Interviewer: The target is an OB-fold nucleic acid binding domain-containing protein from Flavobacteriaceae: MEAKPEVYLNAETLISHFKNKDENFLEAEKIVSIEGTIKEINSLNNRMTILLEGGVDESACVICDMQTDQTKGLKKFKPKDTIRLKGVFKGFLKDAIFLNCVISQRKINE

The starting nanobody, numbered sequentially along its chain, is: QVQLQESGGGLVQAGGSLRLSCAASGRLDSSINVGWFRQAPGKEREFVATVLRLIGRTVYADFVKGRFTLSRDNAKNMVYLQMNSLKPEDTAVYYCGAFKLSGSGDPVDGVPYWGQGTQVTVSS

Predicted structure:
């Protein structure tokens, strides 16, 4: 889906709001541009998942389930890199969950 | 519409084990999760464990610390909670609940209604 993000956030900011129980900070099903430091890249059965760090010494993270057409673009990324993704926020349960994620960049020079 | 029924509670000595069962009837949208919750006397109901169906990830509350294992039998529409190394503080009524993730971070708020649960009592 090529929909524009409704919200722009940093992974640490999102996790901080949930840890502080800031209810209604972000509704489920919102399209979000989320930026963060890659904690982990997982590949299983052609399914790519990116975990973004929630902060220093913070175990909660942002879990981003990537669309299948993003595999090639992810090859140049590794843990500790900064990445910006666009995805659908599904909610929070220990971690924040995003689906249908794509690597995003600003569309300024297009 | 989903109906959930808990079973398998009982009295056990500290260090013992119990296996709880949750029978689900009906079909669930993949965005709906089935999880275990518990409520000790005088305390608020709290999340224990679930599988997030959309990503296939099992999530446990921090107090579990590896003592409980969640499993499913999809053919029988059953969700199980194997509880090992039980402690007296695990004494509670255990509930099976269906919920969607929300921005609140507390899945208890997402459960539309609760059954009677199954009592687990751990004696020292």

Designer: Every structure and effect here comes from comparing computed predictions, and none is measured.

Interviewer: The first trial puts methionine in place of the nanobody's Leu54 in CDR2, with lysine for Ser104 and threonine for Gly105 in CDR3. Leu54 contacts target Arg47 and Leu99, while Ser104 grazes target Glu23 and Gly105 grazes target Phe92. What's that likely to do to binding?

Designer: It's predicted to enhance it, so all three carry forward. Met54 adds target Lys90, and Lys104 makes little contact. Thr105 rests against target Phe18 and Lys21 and hydrogen-bonds to Glu23. Its methyl and hydroxyl plausibly suit that mixed surface, though no swap is isolated.

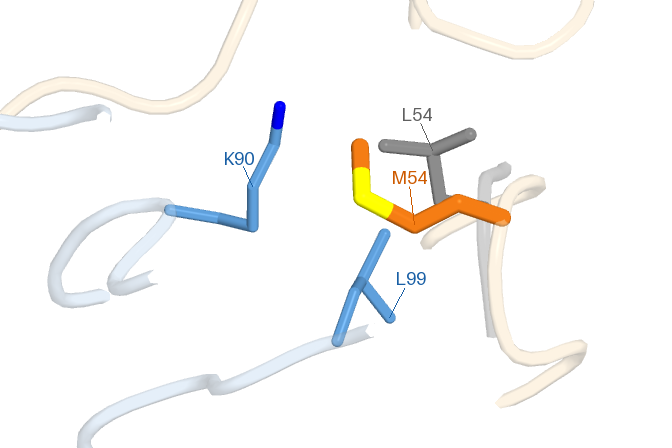
Methionine in place of Leu54 near target Lys90 and Leu99, with the old side chain gray, the new orange and the target blue. In every panel, a dashed line is a polar contact in that particular model; only those that persist from model to model count as bonds in the text.

Interviewer: Next comes isoleucine in place of Val59, which lies against target Leu93 and Lys94, and arginine for Ser102, whose backbone bonds to target Phe92. Does that leave binding intact?

Designer: No, it's predicted to impair binding. Both keep their contacts, but the nanobody's Tyr60 loses its backbone bond to target Lys94, and Ile55 leaves target Ile97. The larger side chains may nudge their neighbours away.

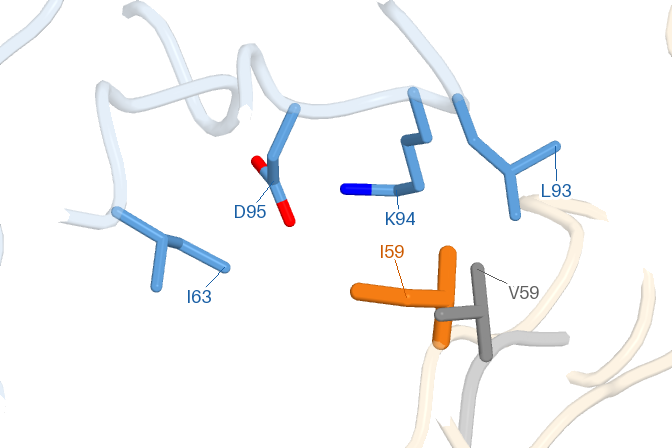
Isoleucine in place of Val59, with target Leu93 and Lys94.

Interviewer: Take arginine in place of Ser102 again, with proline for Gly103, which skims target Phe89 and its surroundings, and tyrosine for Asp106, which has no steady contact. Should I expect a boost?

Designer: No, expect a steep decline. Pro103 meets target Phe89 and Tyr106 brushes Glu23, but the nanobody's Ile55, Tyr60 and Thr105 each lose a contact. Proline may constrain CDR3 awkwardly.

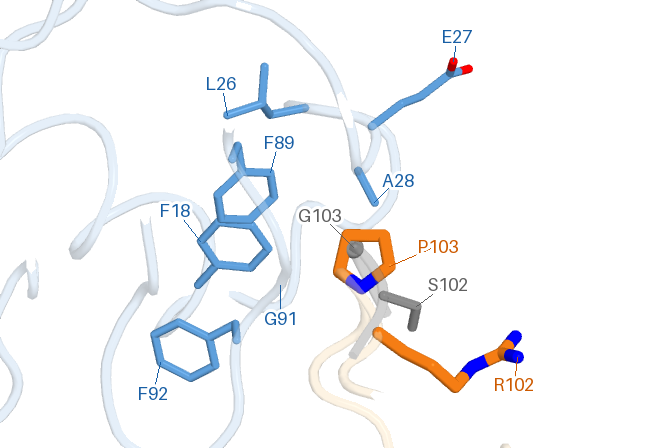
Proline for Gly103 and arginine for Ser102, near target Phe89 and Phe92.

Interviewer: Suppose I introduce proline in place of Gly103 with arginine for Asp106. What happens to binding?

Designer: Predicted binding decreases. Pro103 reaches target Phe18 and Phe89, and Arg106 only grazes Glu23. Meanwhile CDR2 loses packing on target Lys90, Leu93 and Ile97, so a local gain seems to cost contact elsewhere.

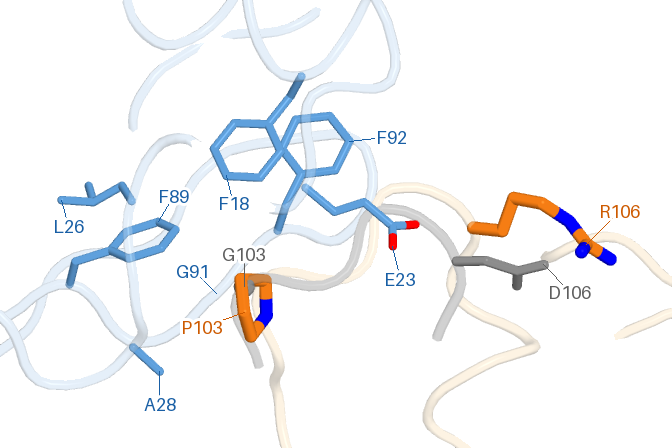
Proline for Gly103 and arginine for Asp106, with target Phe18, Glu23 and Phe89.

Interviewer: Consider glycine in place of Leu52, asparagine for Leu101 and tyrosine for Ser102. Both leucines touch target Ile97, and Leu101 also meets Lys90 and Leu93. Would I regret ordering that?

Designer: Probably; predicted binding gets much worse, with no reliable placement on the target. Removing two leucines from a hydrophobic patch is a plausible cause.

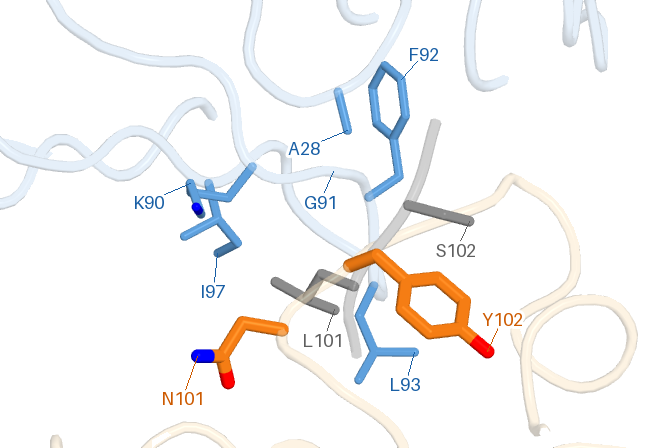
Asparagine for Leu101 and tyrosine for Ser102, laid onto the earlier pose near target Phe92, Leu93 and Ile97.

Interviewer: Now aspartate in place of Met54, glutamine for Ile55 and tyrosine for Leu101. The old residues cover target Leu99, Asp65 and Ile97, among others. What's the likely effect?

Designer: A sharp loss of binding is expected, and the modelled arrangement becomes uncertain. All three swaps bring polar groups to a largely greasy surface, which may not repay the cost of shedding their water.

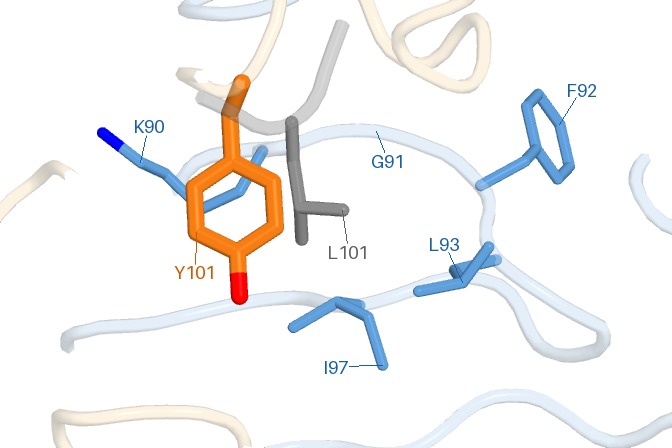
Tyrosine in place of Leu101, laid onto the earlier pose beside target Lys90, Leu93 and Ile97.

Interviewer: Does binding stay intact with isoleucine in place of Val59, glycine for Lys104 and valine for Thr105? Val59 touches target Leu93 and Lys94, Lys104 skims Glu23, and Thr105 bonds to it.

Designer: No, it's predicted to suffer badly. Val105 still packs, but has no hydroxyl for target Glu23 and loses Phe18. Ile59 and nanobody Tyr60 both lose target Lys94, so either region could be responsible.

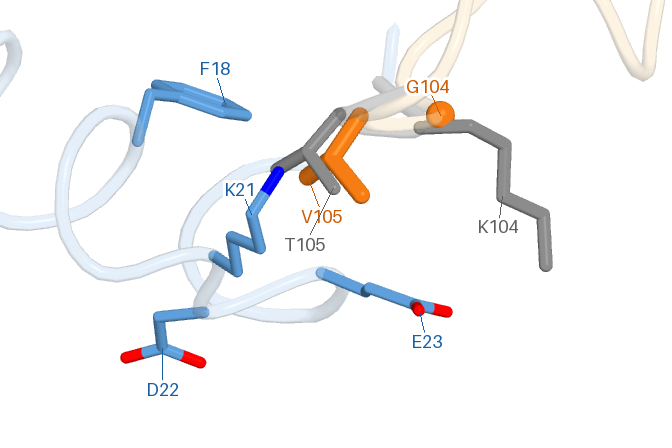
Valine for Thr105 and glycine for Lys104, near target Phe18, Lys21 and Glu23.

Interviewer: Should I expect a boost from glutamate in place of Leu101, against target Lys90, Leu93 and Ile97, plus glycine for the non-contacting Asp106?

Designer: No, expect a large decline, with no dependable pose. Despite the nearby lysine, this site probably favors a hydrocarbon side chain over a partly buried charge.

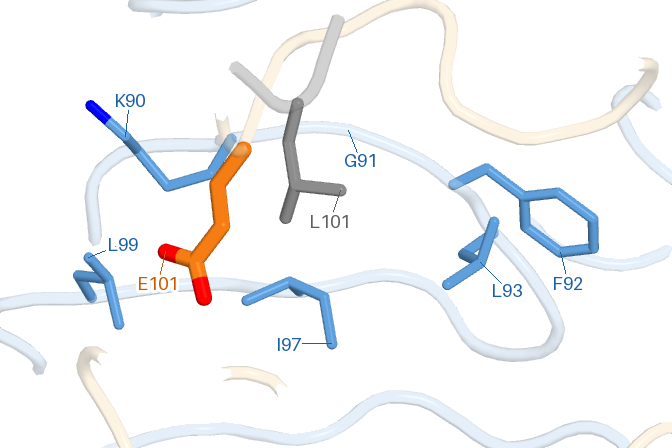
Glutamate in place of Leu101, with target Lys90, Leu93 and Ile97.

Interviewer: Say I introduce alanine in place of Leu101, arginine for the lightly touching Gly103 and serine for Asp106. What happens?

Designer: Predicted binding drops sharply, and the nanobody finds no convincing position. Alanine may leave a gap over target Ile97, and arginine may crowd the space glycine occupied.

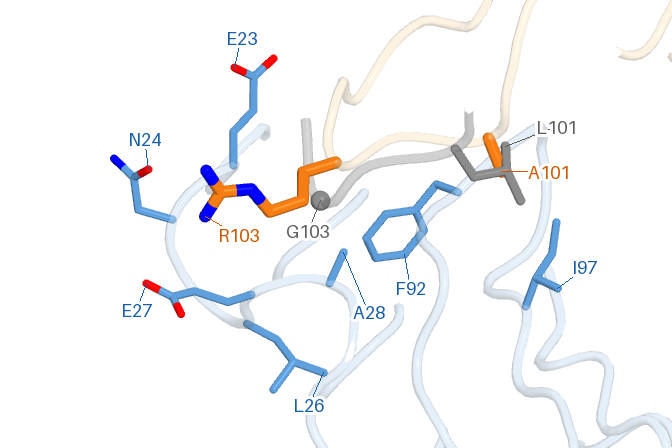
Arginine for Gly103 and alanine for Leu101, near target Glu23, Phe92 and Ile97.

Interviewer: How about aspartate in place of Ser31 in CDR1, isoleucine for Thr50 in CDR2 and serine for Gly103? Ser31 has no steady contact, Thr50 grazes target Leu93, and Gly103 skims several residues. Would I regret that order?

Designer: No, predicted binding improves, making this the best design so far. Ile50 settles against target Leu93, and Ser103 hydrogen-bonds to the backbone of target Glu23. Asp31 makes no steady contact. Firmer hydrophobic packing and a small polar anchor could both contribute.

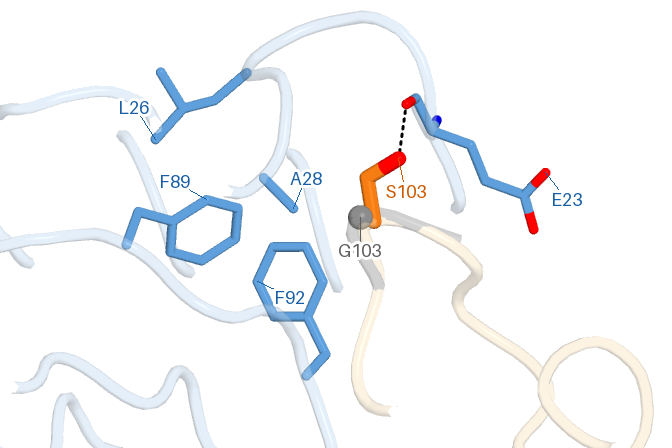
Serine in place of Gly103, with target Glu23, Phe89 and Phe92.

Interviewer: Next is phenylalanine in place of Leu52, on target Leu93 and Ile97, and methionine for Leu101, now on target Lys90 to Phe92 and Ile97. What's that likely to do?

Designer: It's expected to diminish binding greatly. Both keep their partners, but nanobody Val59 leaves target Leu93 and Thr105 leaves Phe18. Shape seems to matter here as well as hydrophobicity.

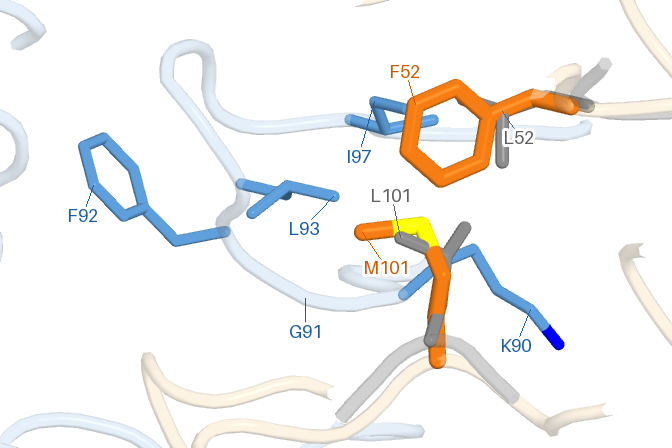
Methionine for Leu101 and phenylalanine for Leu52, beside target Phe92, Leu93 and Ile97.

Interviewer: Take arginine in place of Ile55, leucine for Phe99 and glutamine for Lys104. Ile55 touches target Asp65, Ile97 and Leu99, Phe99 touches Leu93, and Lys104 now packs against Glu23. Is binding left intact?

Designer: No, it's predicted to be severely impaired. Arg55 forms a salt bridge with target Asp65 but sits near the like-charged Arg47 and gives up the hydrophobic contacts. Leu99 of the nanobody keeps target Leu93, while Gln104 only brushes Glu23. The salt bridge apparently cannot offset the losses.

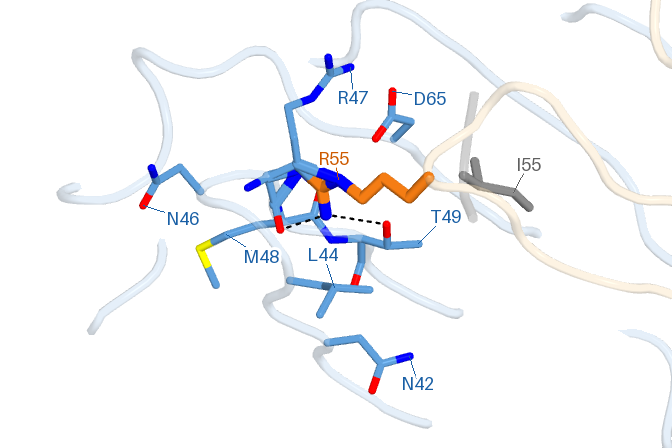
Arginine in place of Ile55 near target Arg47 and Asp65, with the old binder laid onto the new pose.

Interviewer: Should I expect a boost from proline in place of that same Ile55, with isoleucine for Pro107, which rests on target Leu93?

Designer: No, expect a major decline. Pro55 loses target Ile97, and nanobody Met54 loses its backbone bond to Arg47. Ile107 scarcely reaches target Leu93, which also loses the nanobody's Phe47 and Phe99. Adding one proline and removing another may reshape both loops.

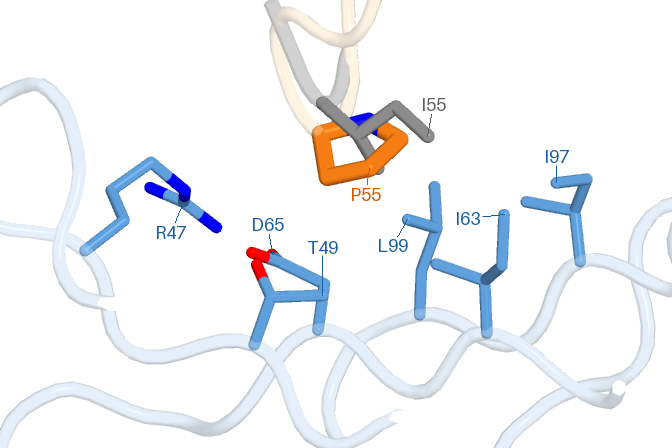
Proline in place of Ile55, with target Arg47, Asp65, Ile97 and Leu99.

Interviewer: Suppose I put threonine in place of Ile50, glycine for Ser103 and serine for Lys104, all starting residues. Ile50 meets target Leu93, and the other two meet Glu23. What happens?

Designer: Predicted binding decreases. All three contacts fade to light touches, and nanobody Leu101 loses target Phe92. That supports the value of these positions as a group.

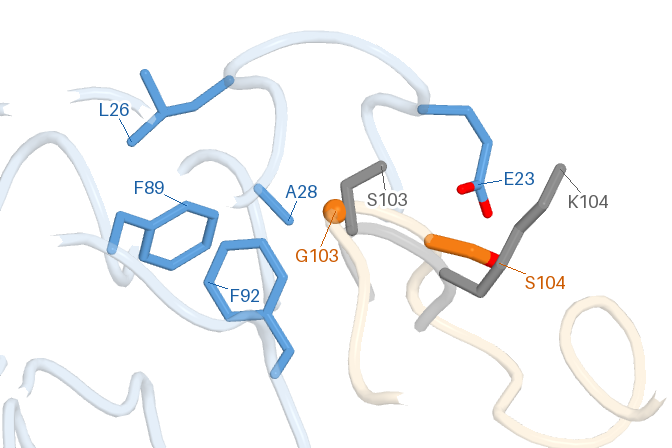
Glycine for Ser103 and serine for Lys104, near target Glu23 and Phe92.

Interviewer: Would I regret ordering leucine in place of Met54, which contacts target Arg47 and Leu99, with glutamate for Pro112, a CDR3 residue without steady contact?

Designer: No, predicted binding improves, and this becomes the best design so far. Leu54 keeps the same backbone bond and packing, and Glu112 has no steady partner. The contacts don't explain the gain.

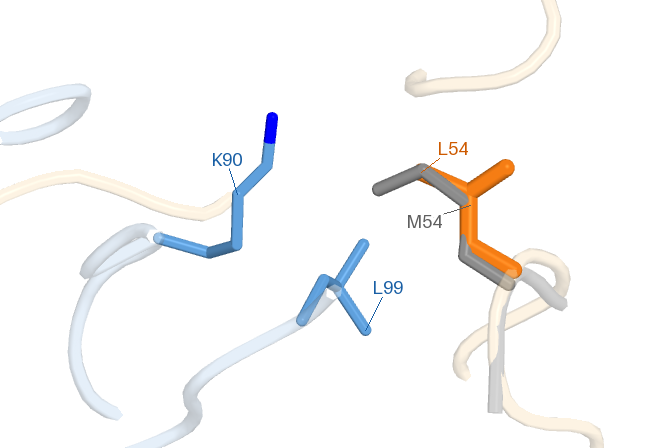
Leucine in place of Met54, with target Lys90 and Leu99.

Interviewer: What about tyrosine in place of Leu52, on target Leu93 and Ile97, and isoleucine for Leu54, on Arg47 and Leu99? What's the likely effect?

Designer: Binding is predicted to be much weaker. Both retain their contacts, and Tyr52 adds a hydrogen bond to target Leu93's backbone. Yet nanobody Val59 loses Leu93, as it did with Phe52, and Ser102 loses a backbone bond to target Lys90. A ring at 52 may be too bulky.

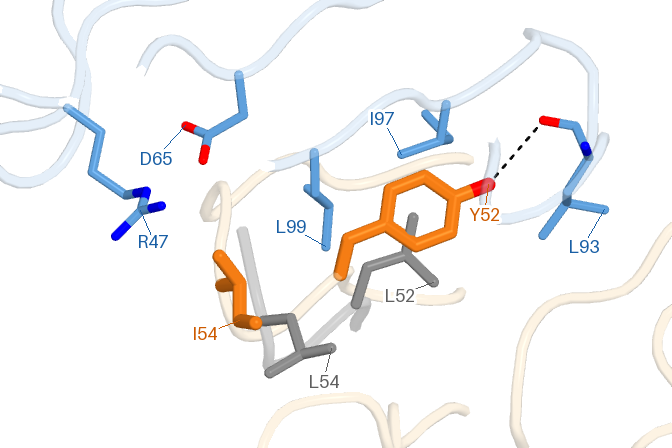
Isoleucine for Leu54 and tyrosine for Leu52, near target Arg47, Leu93, Ile97 and Leu99.

Interviewer: Does binding survive tryptophan in place of Phe99, on target Leu93, with glycine for Ser103 and histidine for Lys104, both on Glu23?

Designer: It's predicted to be heavily impaired. Trp99 still meets target Leu93, but the other two only skim Glu23, and nanobody Ser102 loses its bond to Lys90. CDR3 may be less securely seated.

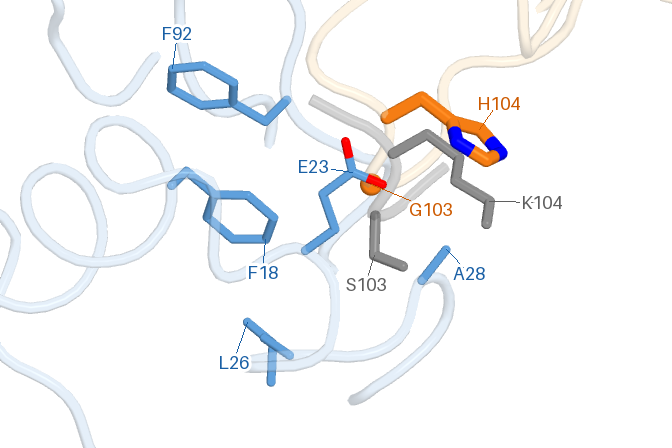
Glycine for Ser103 and histidine for Lys104, with target Phe18, Glu23 and Phe92.

Interviewer: Should I expect a boost from proline in place of Ser102 and asparagine for Ser103? Ser102 pairs backbones with target Lys90 and Phe92, and Ser103 bonds to Glu23.

Designer: No, expect a steep fall, with no trustworthy pose. Proline lacks the amide hydrogen that backbone pairing often needs, and asparagine may be too large at 103.

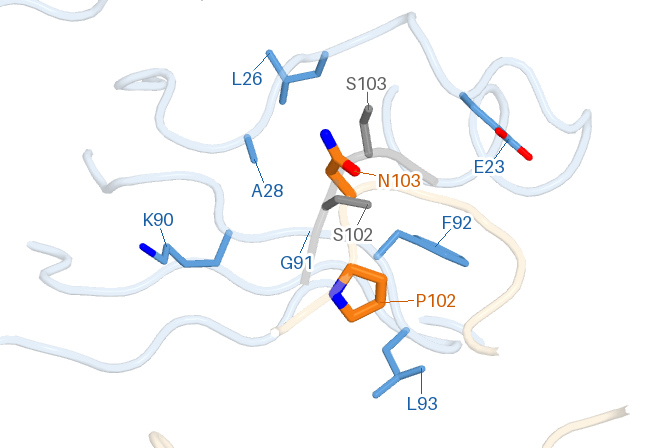
Asparagine for Ser103 and proline for Ser102, near target Glu23, Lys90 and Phe92.

Interviewer: Which design is best overall?

Designer: The one that restores Leu54 and carries Asp31, Ile50, Ser103, Lys104, Thr105 and Glu112. It has a confidently modelled interface and is predicted to bind far better than the start: QVQLQESGGGLVQAGGSLRLSCAASGRLDSDINVGWFRQAPGKEREFVAIVLRLIGRTVYADFVKGRFTLSRDNAKNMVYLQMNSLKPEDTAVYYCGAFKLSSKTDPVDGVEYWGQGTQVTVSS

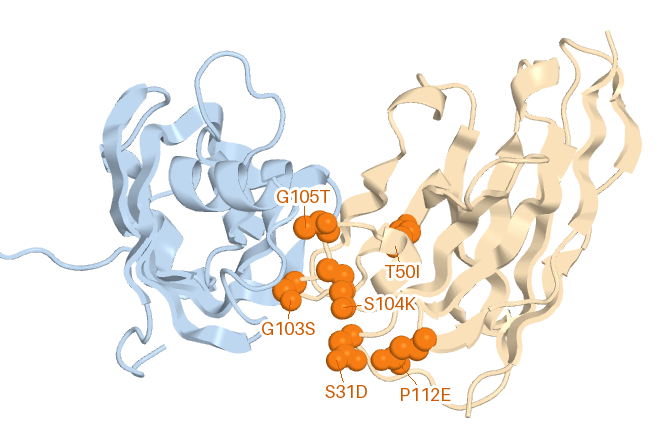
The final complex, target pale blue and nanobody pale orange, with side chains that differ from the start as orange spheres.

Interviewer: What does this target want from a binder?

Designer: The predictions favor well-fitted hydrophobic cover over target Leu93, Ile97 and Leu99. The nanobody supplies Phe47, Ile50, Val59, Phe99 and Pro107 around Leu93, with leucines at 52, 54 and 101 and isoleucine at 55 covering the rest.

Polar anchors surround that patch. The nanobody's backbone bonds to target Arg47 through 54 and 55, to Lys90 and Phe92 through Ser102, and to Lys94 through Tyr60, with Asp62 adding a salt bridge there. Target Glu23 appears to suit small hydroxyl side chains at 103 and 105, with lysine between them.

The swaps came in groups, so individual blame is uncertain. Still, the predictions argue against polar or shortened side chains at 101, rings at 52, charge at 55, and proline at 55, 102 or 103. They also disfavor gaining one new contact at the expense of the surrounding fit.